Interviewer: Our target is a putative endonuclease from Gammaproteobacteria, a SegE-like protein with a GIY-YIG domain, a fold known from DNA-cutting enzymes. Its sequence, which may be one domain of the whole protein, is: MEAWQYNEDWSEEELTNGSYVGFVYLFQFEDNTSYIGSKQMYKRVKDIKKLKDSSIENGWREYSSSSKIVNSKIQEGLNYTRTILWAFPTMKETLFVETALIINEGLKTGNLNLAVMHKARLPSGKDAVRIRGILQSLYEILN

Interviewer: The binder is a nanobody, numbered straight along the chain rather than by an antibody scheme. The starting design is: DVQLQASGGGSVQAGGSLRLSCVASQNIFSDSYSGWYRQVPGSQRERVALIYDDDTAYAGSVEGRFTISRDNAKNSIYLQMNNLKPEDSAVYYCRAIFVGPYWGQGTQVTVSS

Here is the predicted structure of the unmutated complex.
């Protein structure tokens, strides 16, 4: 399994300092295919306010996706990178941003995402301003 | 750019108290998760306390002894640290989790037995 790469200023140290519970990621394969996903970092912890010293990691370090196609390409030995793009203090925000990225990327040639299955209320007020800024940064990176 | 400046550190004997202050150059604490982190040499920075709206969260080792607060009019958050222990010795950093993982300068807290 290739080690996680990190978008720009992100790092394992930042990811694991107690500020985040989920992240969105990108797989890129040598055959020019790609996949957007998300991962919950701690078992049964969906909000940073519930993260405790006793919380247990949710297998994210070796995680390869729930996608059968992604896992098949990895098992067949295609070269790939896996990159943590952004992390969030709630799974609600994590899943919302994942949904937005899949919509933005999913109609491009070579994208492996097949569906958007998440129901979400739109963020509002100050949360909307913050999430829109994050999405603008991610869209610039992914374009 | 948002600039954060932490202050109020110092030396204190075990059982003592300190109050840390963090001032932002812009009004950002009302809009984001904000908090205090600490670091000892050789370790990563670890969450100590967070505040968002009316909700707070604390590391287990400081719960009941430390209190985070926010004053939006002064663009500031605070950490009241009571019943300090030698294991609380660290450099303390404040931050807002707005856009991107930015850190400012820290303030040293040293607790002697």
């Amino acid at each position: 399994m290739e080690a996680w790469q990190y978008n720009e200023d992100w790092s394992e140290e930042e990811l694991t300092n107690g500020s985040y519970v989920g992240f969105v990621y990108l797989f890129q394969f040598e055959d020019n295919t790609s996949y957007i996903g998300s991962k919950q970092m701690y078992k049964r912890v969906k909000d940073i306010k519930k993260l405790k010293d006793s919380s247990i990691e949710n297998g994210w370090r070796e995680y390869s996706s729930s996608s059968k196609i992604v896992n098949s390409k990895i098992q067949e030995g295609l070269n790939y990178t896996r990159t943590i793009l952004w992390a969030f203090p709630t799974m609600k925000e994590t899943l919302f941003v994942e949904t937005a990225l899949i919509i933005n990327e999913g109609l491009k040639t070579g994208n492996l995402n097949l569906a958007v299955m998440h129901k979400a209320r739109l963020p509002s007020g100050k949360d909307a301003v913050r999430i829109r800024g994050i999405l603008q940064s991610l869209y610039e990176i992914l374009n | 750019d948002v600039q954060l400046q932490a202050s109020g550190g110092g030396s204190v004997q075990a059982g003592g108290s300190l109050r840390l202050s963090c001032v932002a150059s812009q009004n950002i604490f009302s809009d984001s998760y904000s908090g205090w982190y600490r670091q000892v040499p050789g370790s990563q920075r670890e969450r100590v306390a967070l505040i968002y709206d009316d909700d707070t969260a604390y590391a287990g080792s400081v719960e009941g002894r430390f209190t985070i607060s926010r004053d939006n009019a002064k663009n500031s958050i605070y950490l009241q640290m009571n019943n300090l222990k030698p294991e609380d010795s660290a450099v303390y950093y404040c931050r807002a989790i707005f856009v991107g993982p930015y850190w400012g300068q820290g303030t040293q807290v040293t607790v002697s037995s």

Interviewer: How does it sit?

Designer: It lies across target helices and loops, with K49 and K126 giving part of the site a positive character. From CDR1, D31 rests on the target's K126 and Y33 on I48 and P89. From CDR2, L50 covers I48, Y52 hydrogen-bonds to D127, and D55 forms a salt bridge with K49. From CDR3, R95 pairs with E14, I97 meets S19, V99 reaches W86 and I134, and P101 sits by D9 and E14. Framework residues Y37, Q44, R47 and W103 add hydrogen bonds, R47 mostly to the target's backbone.

Interviewer: How firm is all this?

Designer: Every structure and every binding effect we discuss is a computer prediction, and none has been measured in a laboratory. Whether any of these designs binds is unknown.

Interviewer: Start with a paired variant: Y to F at position 52 in CDR2, and G to S at position 100 in CDR3. What happens?

Designer: Predicted binding is unchanged, so the starting design remains the current lead. Y52 hydrogen-bonds to the target's D127; F52 has no hydroxyl and lies against I48 and K49 instead. One contact probably makes up for the other. G100 only grazes W86, and S100 finds no lasting partner.

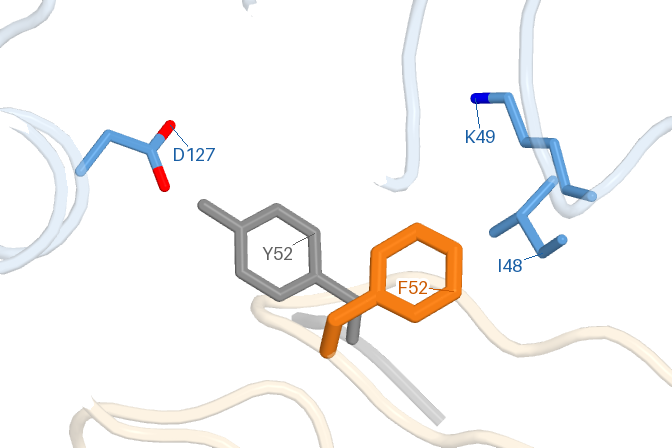
Close-up of Y to F at position 52, old side chain gray, new one orange, and the target's I48, K49 and D127 blue. In every panel, a dashed line is a polar contact in that particular model; the text counts only contacts that most of the models share.

Interviewer: Now the same kind of swap in CDR1, Y to F at position 33.

Designer: The modelled interaction stays level, and the current lead is kept. Y33 touches the target's I48 and P89, and F33 touches the same two. The ring seems to do the work here, since the hydroxyl has no modelled partner to lose.

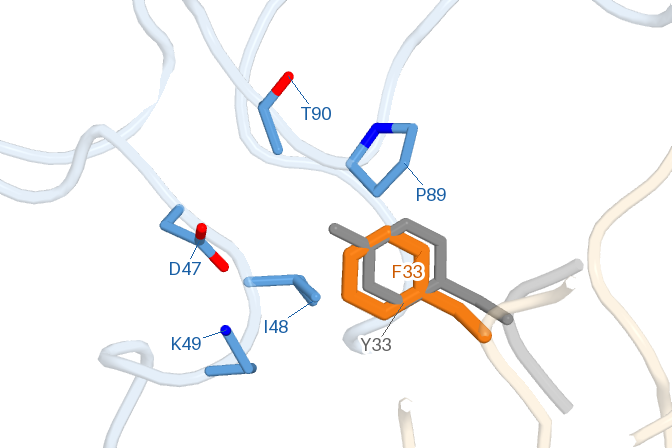
Close-up of Y to F at position 33, with the target's D47, I48, K49, P89 and T90.

Interviewer: The next variant changes CDR2 twice: L to I at position 50 and D to N at position 55.

Designer: Together they are predicted to diminish binding, and neither is carried forward. L50 sits firmly on the target's I48, while I50 makes only light contact with I48 and G18. N55 still lies on K49 but, being uncharged, gives up D55's salt bridge. Y37 also loses its packing on N17, though F98 gains R130. The pair can't be separated; the looser fit at position 50 may be part of the cause.

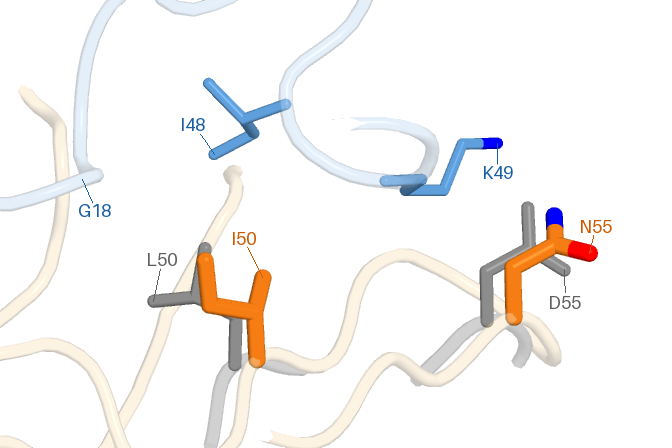
Close-up of L to I at position 50 and D to N at position 55, with the target's G18, I48 and K49.

Interviewer: Position 50 again, alone this time: L to D.

Designer: The modelled interaction gets much weaker, and the current lead stands. With D50, the model can't settle on a placement for the binder that it trusts. Putting a charged side chain where a greasy one covered the target's I48 is the likely reason.

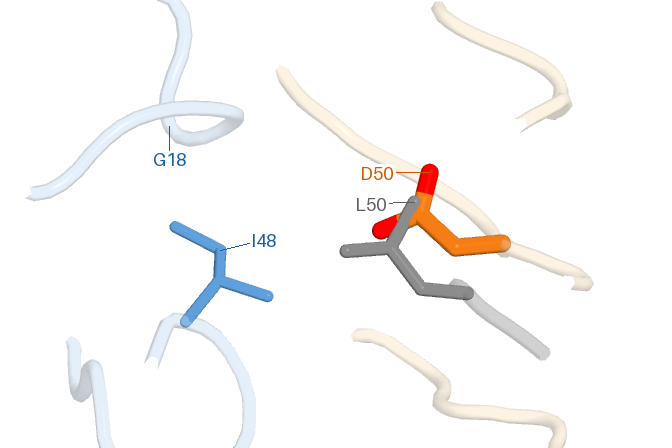
Close-up of L to D at position 50, with the target's G18 and I48.

Interviewer: And the same residue at a neighboring CDR2 site, Y to D at position 52?

Designer: Predicted binding is improved, so D52 joins the current lead. The contacts don't fully explain it: Y52's hydrogen bond to the target's D127 goes, and D52 finds no steady partner. Elsewhere, Y33 gains a hydrogen bond to D47, R47 one to the backbone of G18, and the backbone of G60 one to D53, while D55 no longer packs on K49. An acid may simply suit a surface with lysines nearby.

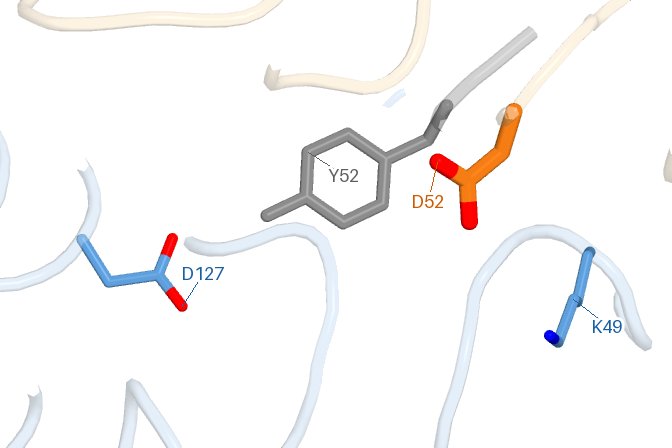
Close-up of Y to D at position 52, with the target's K49 and D127.

Interviewer: So what if position 52 goes from D to L, with G to N at position 100?

Designer: This pair is predicted to diminish binding sharply, and D52 and G100 stay. Neither L52 nor N100 has a steady contact with the target. R47 loses its hydrogen bond to the backbone of G18, and R95 loses one to Y20, while D55 and A57 pack on K49. Losing the acid at 52 may matter, but the swaps came together and the blame can't be divided.

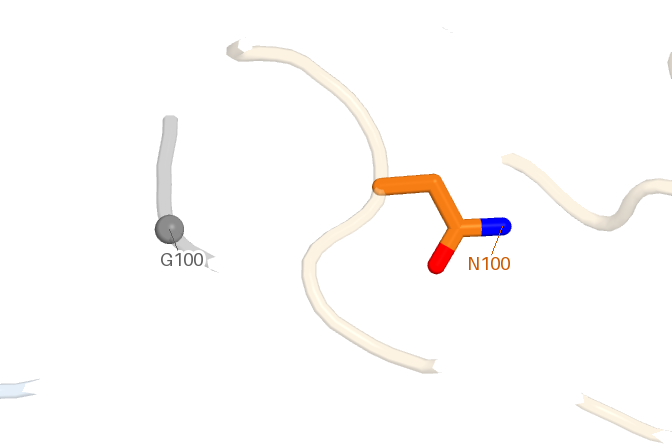
Close-up of G to N at position 100, with the old binder laid onto the new pose; no target residue is close enough to be drawn.

Interviewer: Next is A to V at position 57, at the far end of CDR2.

Designer: No change in predicted binding, so A57 stays in the current lead. A57 only brushes the target's K49, and the larger V57 rests on it properly. That added contact seems to be worth little, perhaps because it lies against a lysine side chain that is otherwise free to move.

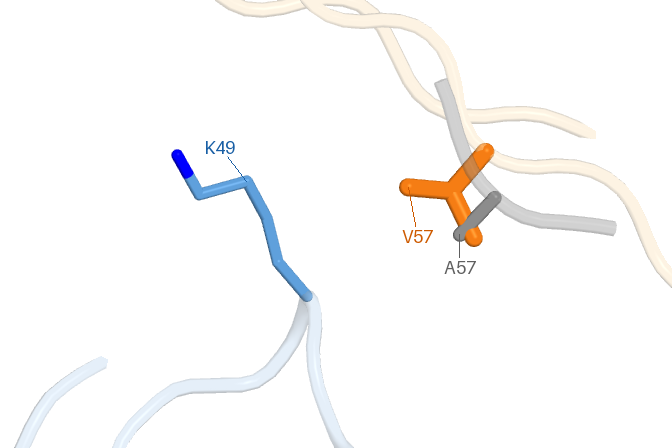
Close-up of A to V at position 57, with the target's K49.

Interviewer: Then D to T at position 55, the residue paired with that same lysine.

Designer: The modelled interaction holds steady, and D55 is kept. D55 has a salt bridge with the target's K49; T55 can't form one and packs against the lysine instead. It appears that this salt bridge contributes little on its own, or that the packing offsets its loss.

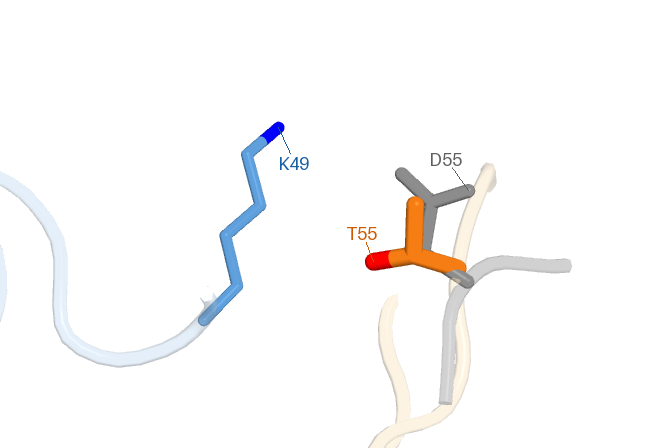
Close-up of D to T at position 55, with the target's K49.

Interviewer: Over to CDR3, with P to L at position 101.

Designer: The modelled interaction gets stronger, and L101 enters the current lead beside D52. P101 touches the target's D9, W10 and E14; L101 keeps W10 and E14. Around it, D52 and D53 both form salt bridges with K126, while D31 gives up its own and Y33 drops its bond to D47. A greasy, more flexible side chain probably suits W10, though the CDR2 shifts may contribute too.

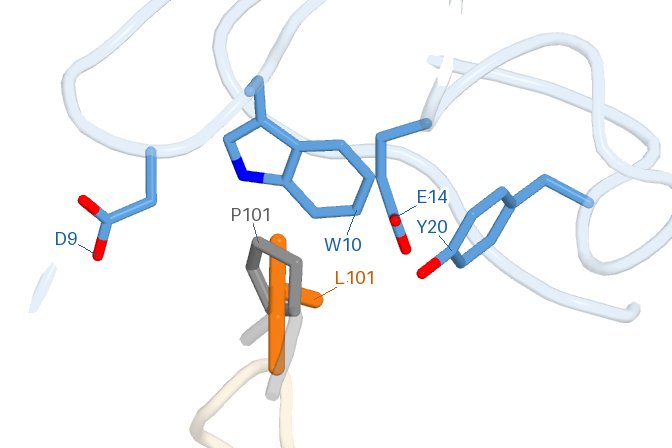
Close-up of P to L at position 101, with the target's D9, W10, E14 and Y20.

Interviewer: Two more CDR3 swaps together: I to Y at position 97 and L to M at position 101.

Designer: Predicted binding is unchanged, and the current lead keeps I97 and L101. I97 packs on the target's Y20. Y97 adds P89 and R130, plus hydrogen bonds to W86 and to the backbone of A87. M101 holds W10 and E14 and touches D9. Against that, V99 loses I134. The richer contact list brings no predicted gain, and the contacts don't show why.

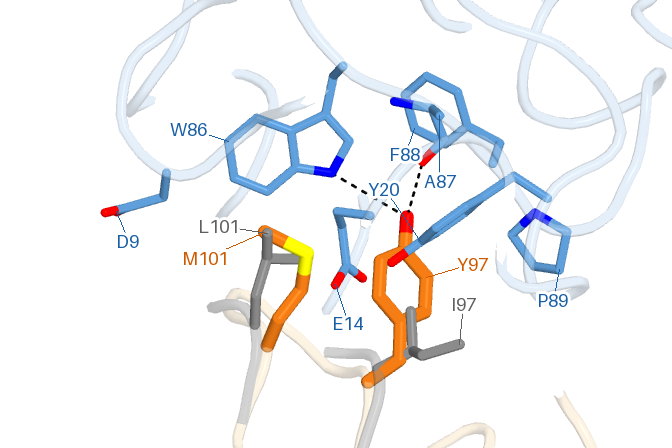
Close-up of I to Y at position 97 and L to M at position 101, with the target's D9, E14, Y20, W86, A87, F88 and P89.

Interviewer: What about a ring without the hydroxyl, I to F at position 97?

Designer: Predicted binding is reduced, so I97 remains. F97 leaves the target's Y20 and packs on S19, and D52 loses its salt bridge with K126. The bulkier ring probably fits less well here and lacks the polar contacts modelled for Y97.

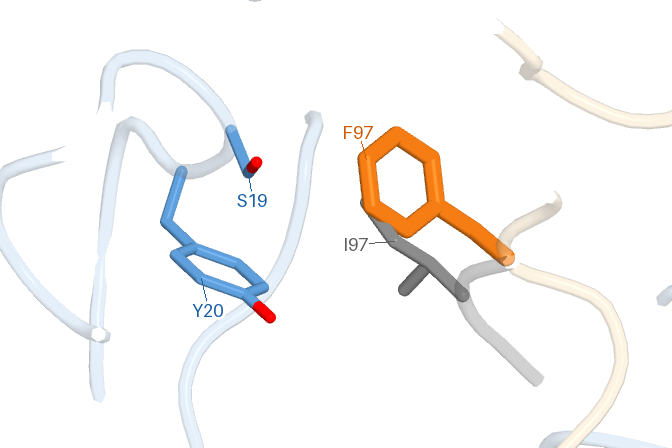
Close-up of I to F at position 97, with the target's S19 and Y20.

Interviewer: Now a pair across two loops: D to Q at position 31 in CDR1 and D to W at position 55 in CDR2.

Designer: The pair is predicted to boost binding, and both swaps join the current lead. Q31 has only a faint touch on the target's K126, where D31 packed. W55 gives up the salt bridge with K49 but spreads over both I48 and K49. The backbone of S32 now hydrogen-bonds to K126, and Y33 reaches the backbone of S19. The broad aromatic surface of W55 is a plausible cause, but nothing here isolates it from Q31.

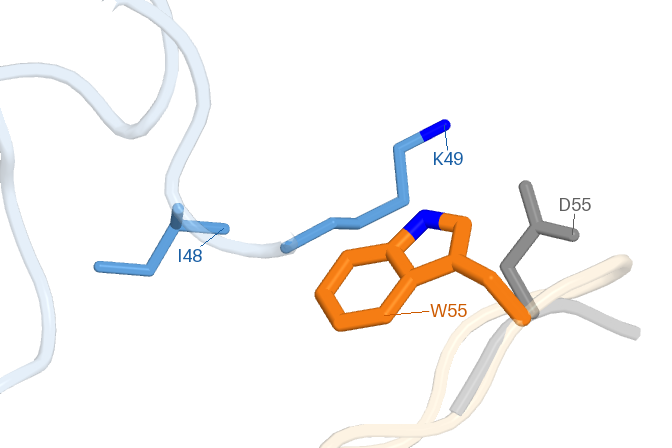
Close-up of D to W at position 55, with the target's I48 and K49.

Interviewer: Back to position 33, this time Y to R.

Designer: The prediction comes out about even, and Y33 is retained. Y33 packs on the target's P89 and hydrogen-bonds to the backbone of S19. R33 keeps P89 and gains a salt bridge with E93, but sits near R130, which carries the same charge. Attraction and repulsion may roughly cancel.

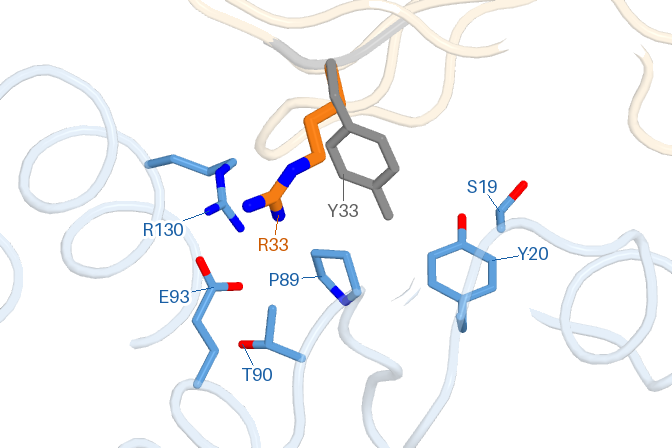
Close-up of Y to R at position 33, with the target's S19, Y20, P89, T90, E93 and R130.

Interviewer: And V to N at position 99 in CDR3?

Designer: Little moves in the modelled interaction, so V99 stays. That is surprising: V99 packs on the target's W86, R130, G133 and I134, while the polar N99 keeps only G133. Y33 and L50 both pick up I48, and R95 gains a hydrogen bond to Y20, which may compensate.

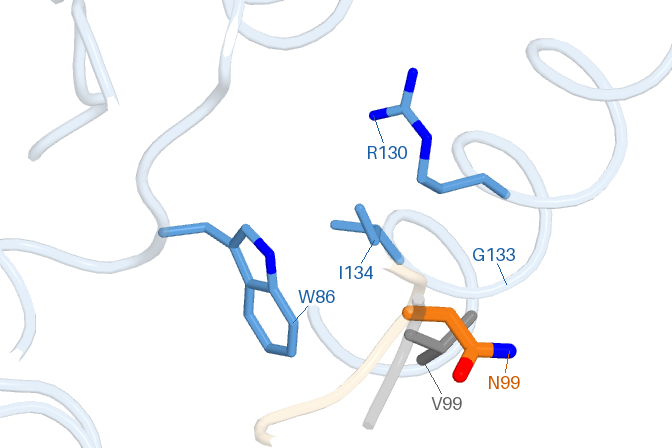
Close-up of V to N at position 99, with the target's W86, R130, G133 and I134.

Interviewer: Another pair: W to Y at position 55 and F to I at position 98.

Designer: Predicted binding is reduced, and W55 and F98 stay. Y55 packs on the target's K49 but loses I48, and I98 keeps R130 but loses V129. Both new side chains are smaller, so lost contact area is a fair inference, though the two effects can't be told apart.

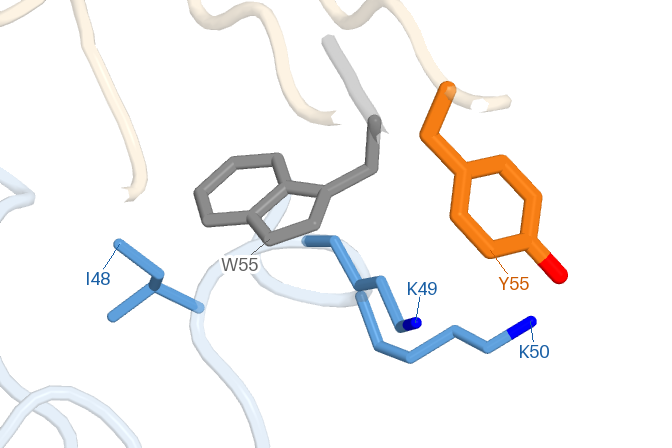
Close-up of W to Y at position 55, with the target's I48, K49 and K50.

Interviewer: Where does that leave the overall best?

Designer: It is the current lead, carrying Q31, D52, W55 and L101, and its predicted binding is far better than the starting design's. Its sequence is: DVQLQASGGGSVQAGGSLRLSCVASQNIFSQSYSGWYRQVPGSQRERVALIDDDWTAYAGSVEGRFTISRDNAKNSIYLQMNNLKPEDSAVYYCRAIFVGLYWGQGTQVTVSS

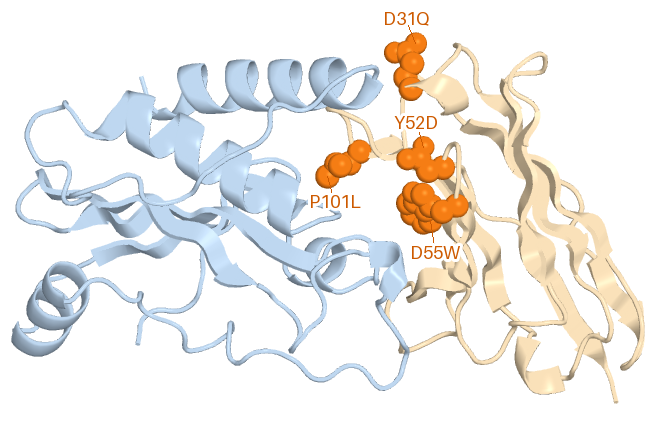
The whole final complex, target pale blue and binder pale orange, with the side chains that differ from the start as orange spheres.

Interviewer: So what does this target want from a binder?

Designer: The predictions favor a greasy side chain at position 50 over the target's I48: leucine serves, and an acid there is the clearest thing to avoid. At 52 they favor aspartate, which with D53 can reach K126. At 55 they lean toward tryptophan across I48 and K49, with the doubt that it arrived alongside Q31.

In CDR3, leucine at 101 is favored over proline, against W10 and E14. Isoleucine at 97 is worth keeping, since phenylalanine is predicted to be worse and tyrosine, tried with M101, no better. Positions 33, 57 and 99 look tolerant, so they offer room for change but little predicted gain so far.

Q44, R47 and R95 hold the other side of the interface, through polar contacts to E13, T16 and N17 and a salt bridge to E14. None of the three was varied, so keeping them is the cautious choice, not a tested one. And a longer contact list is no guarantee of stronger predicted binding, as Y97 shows.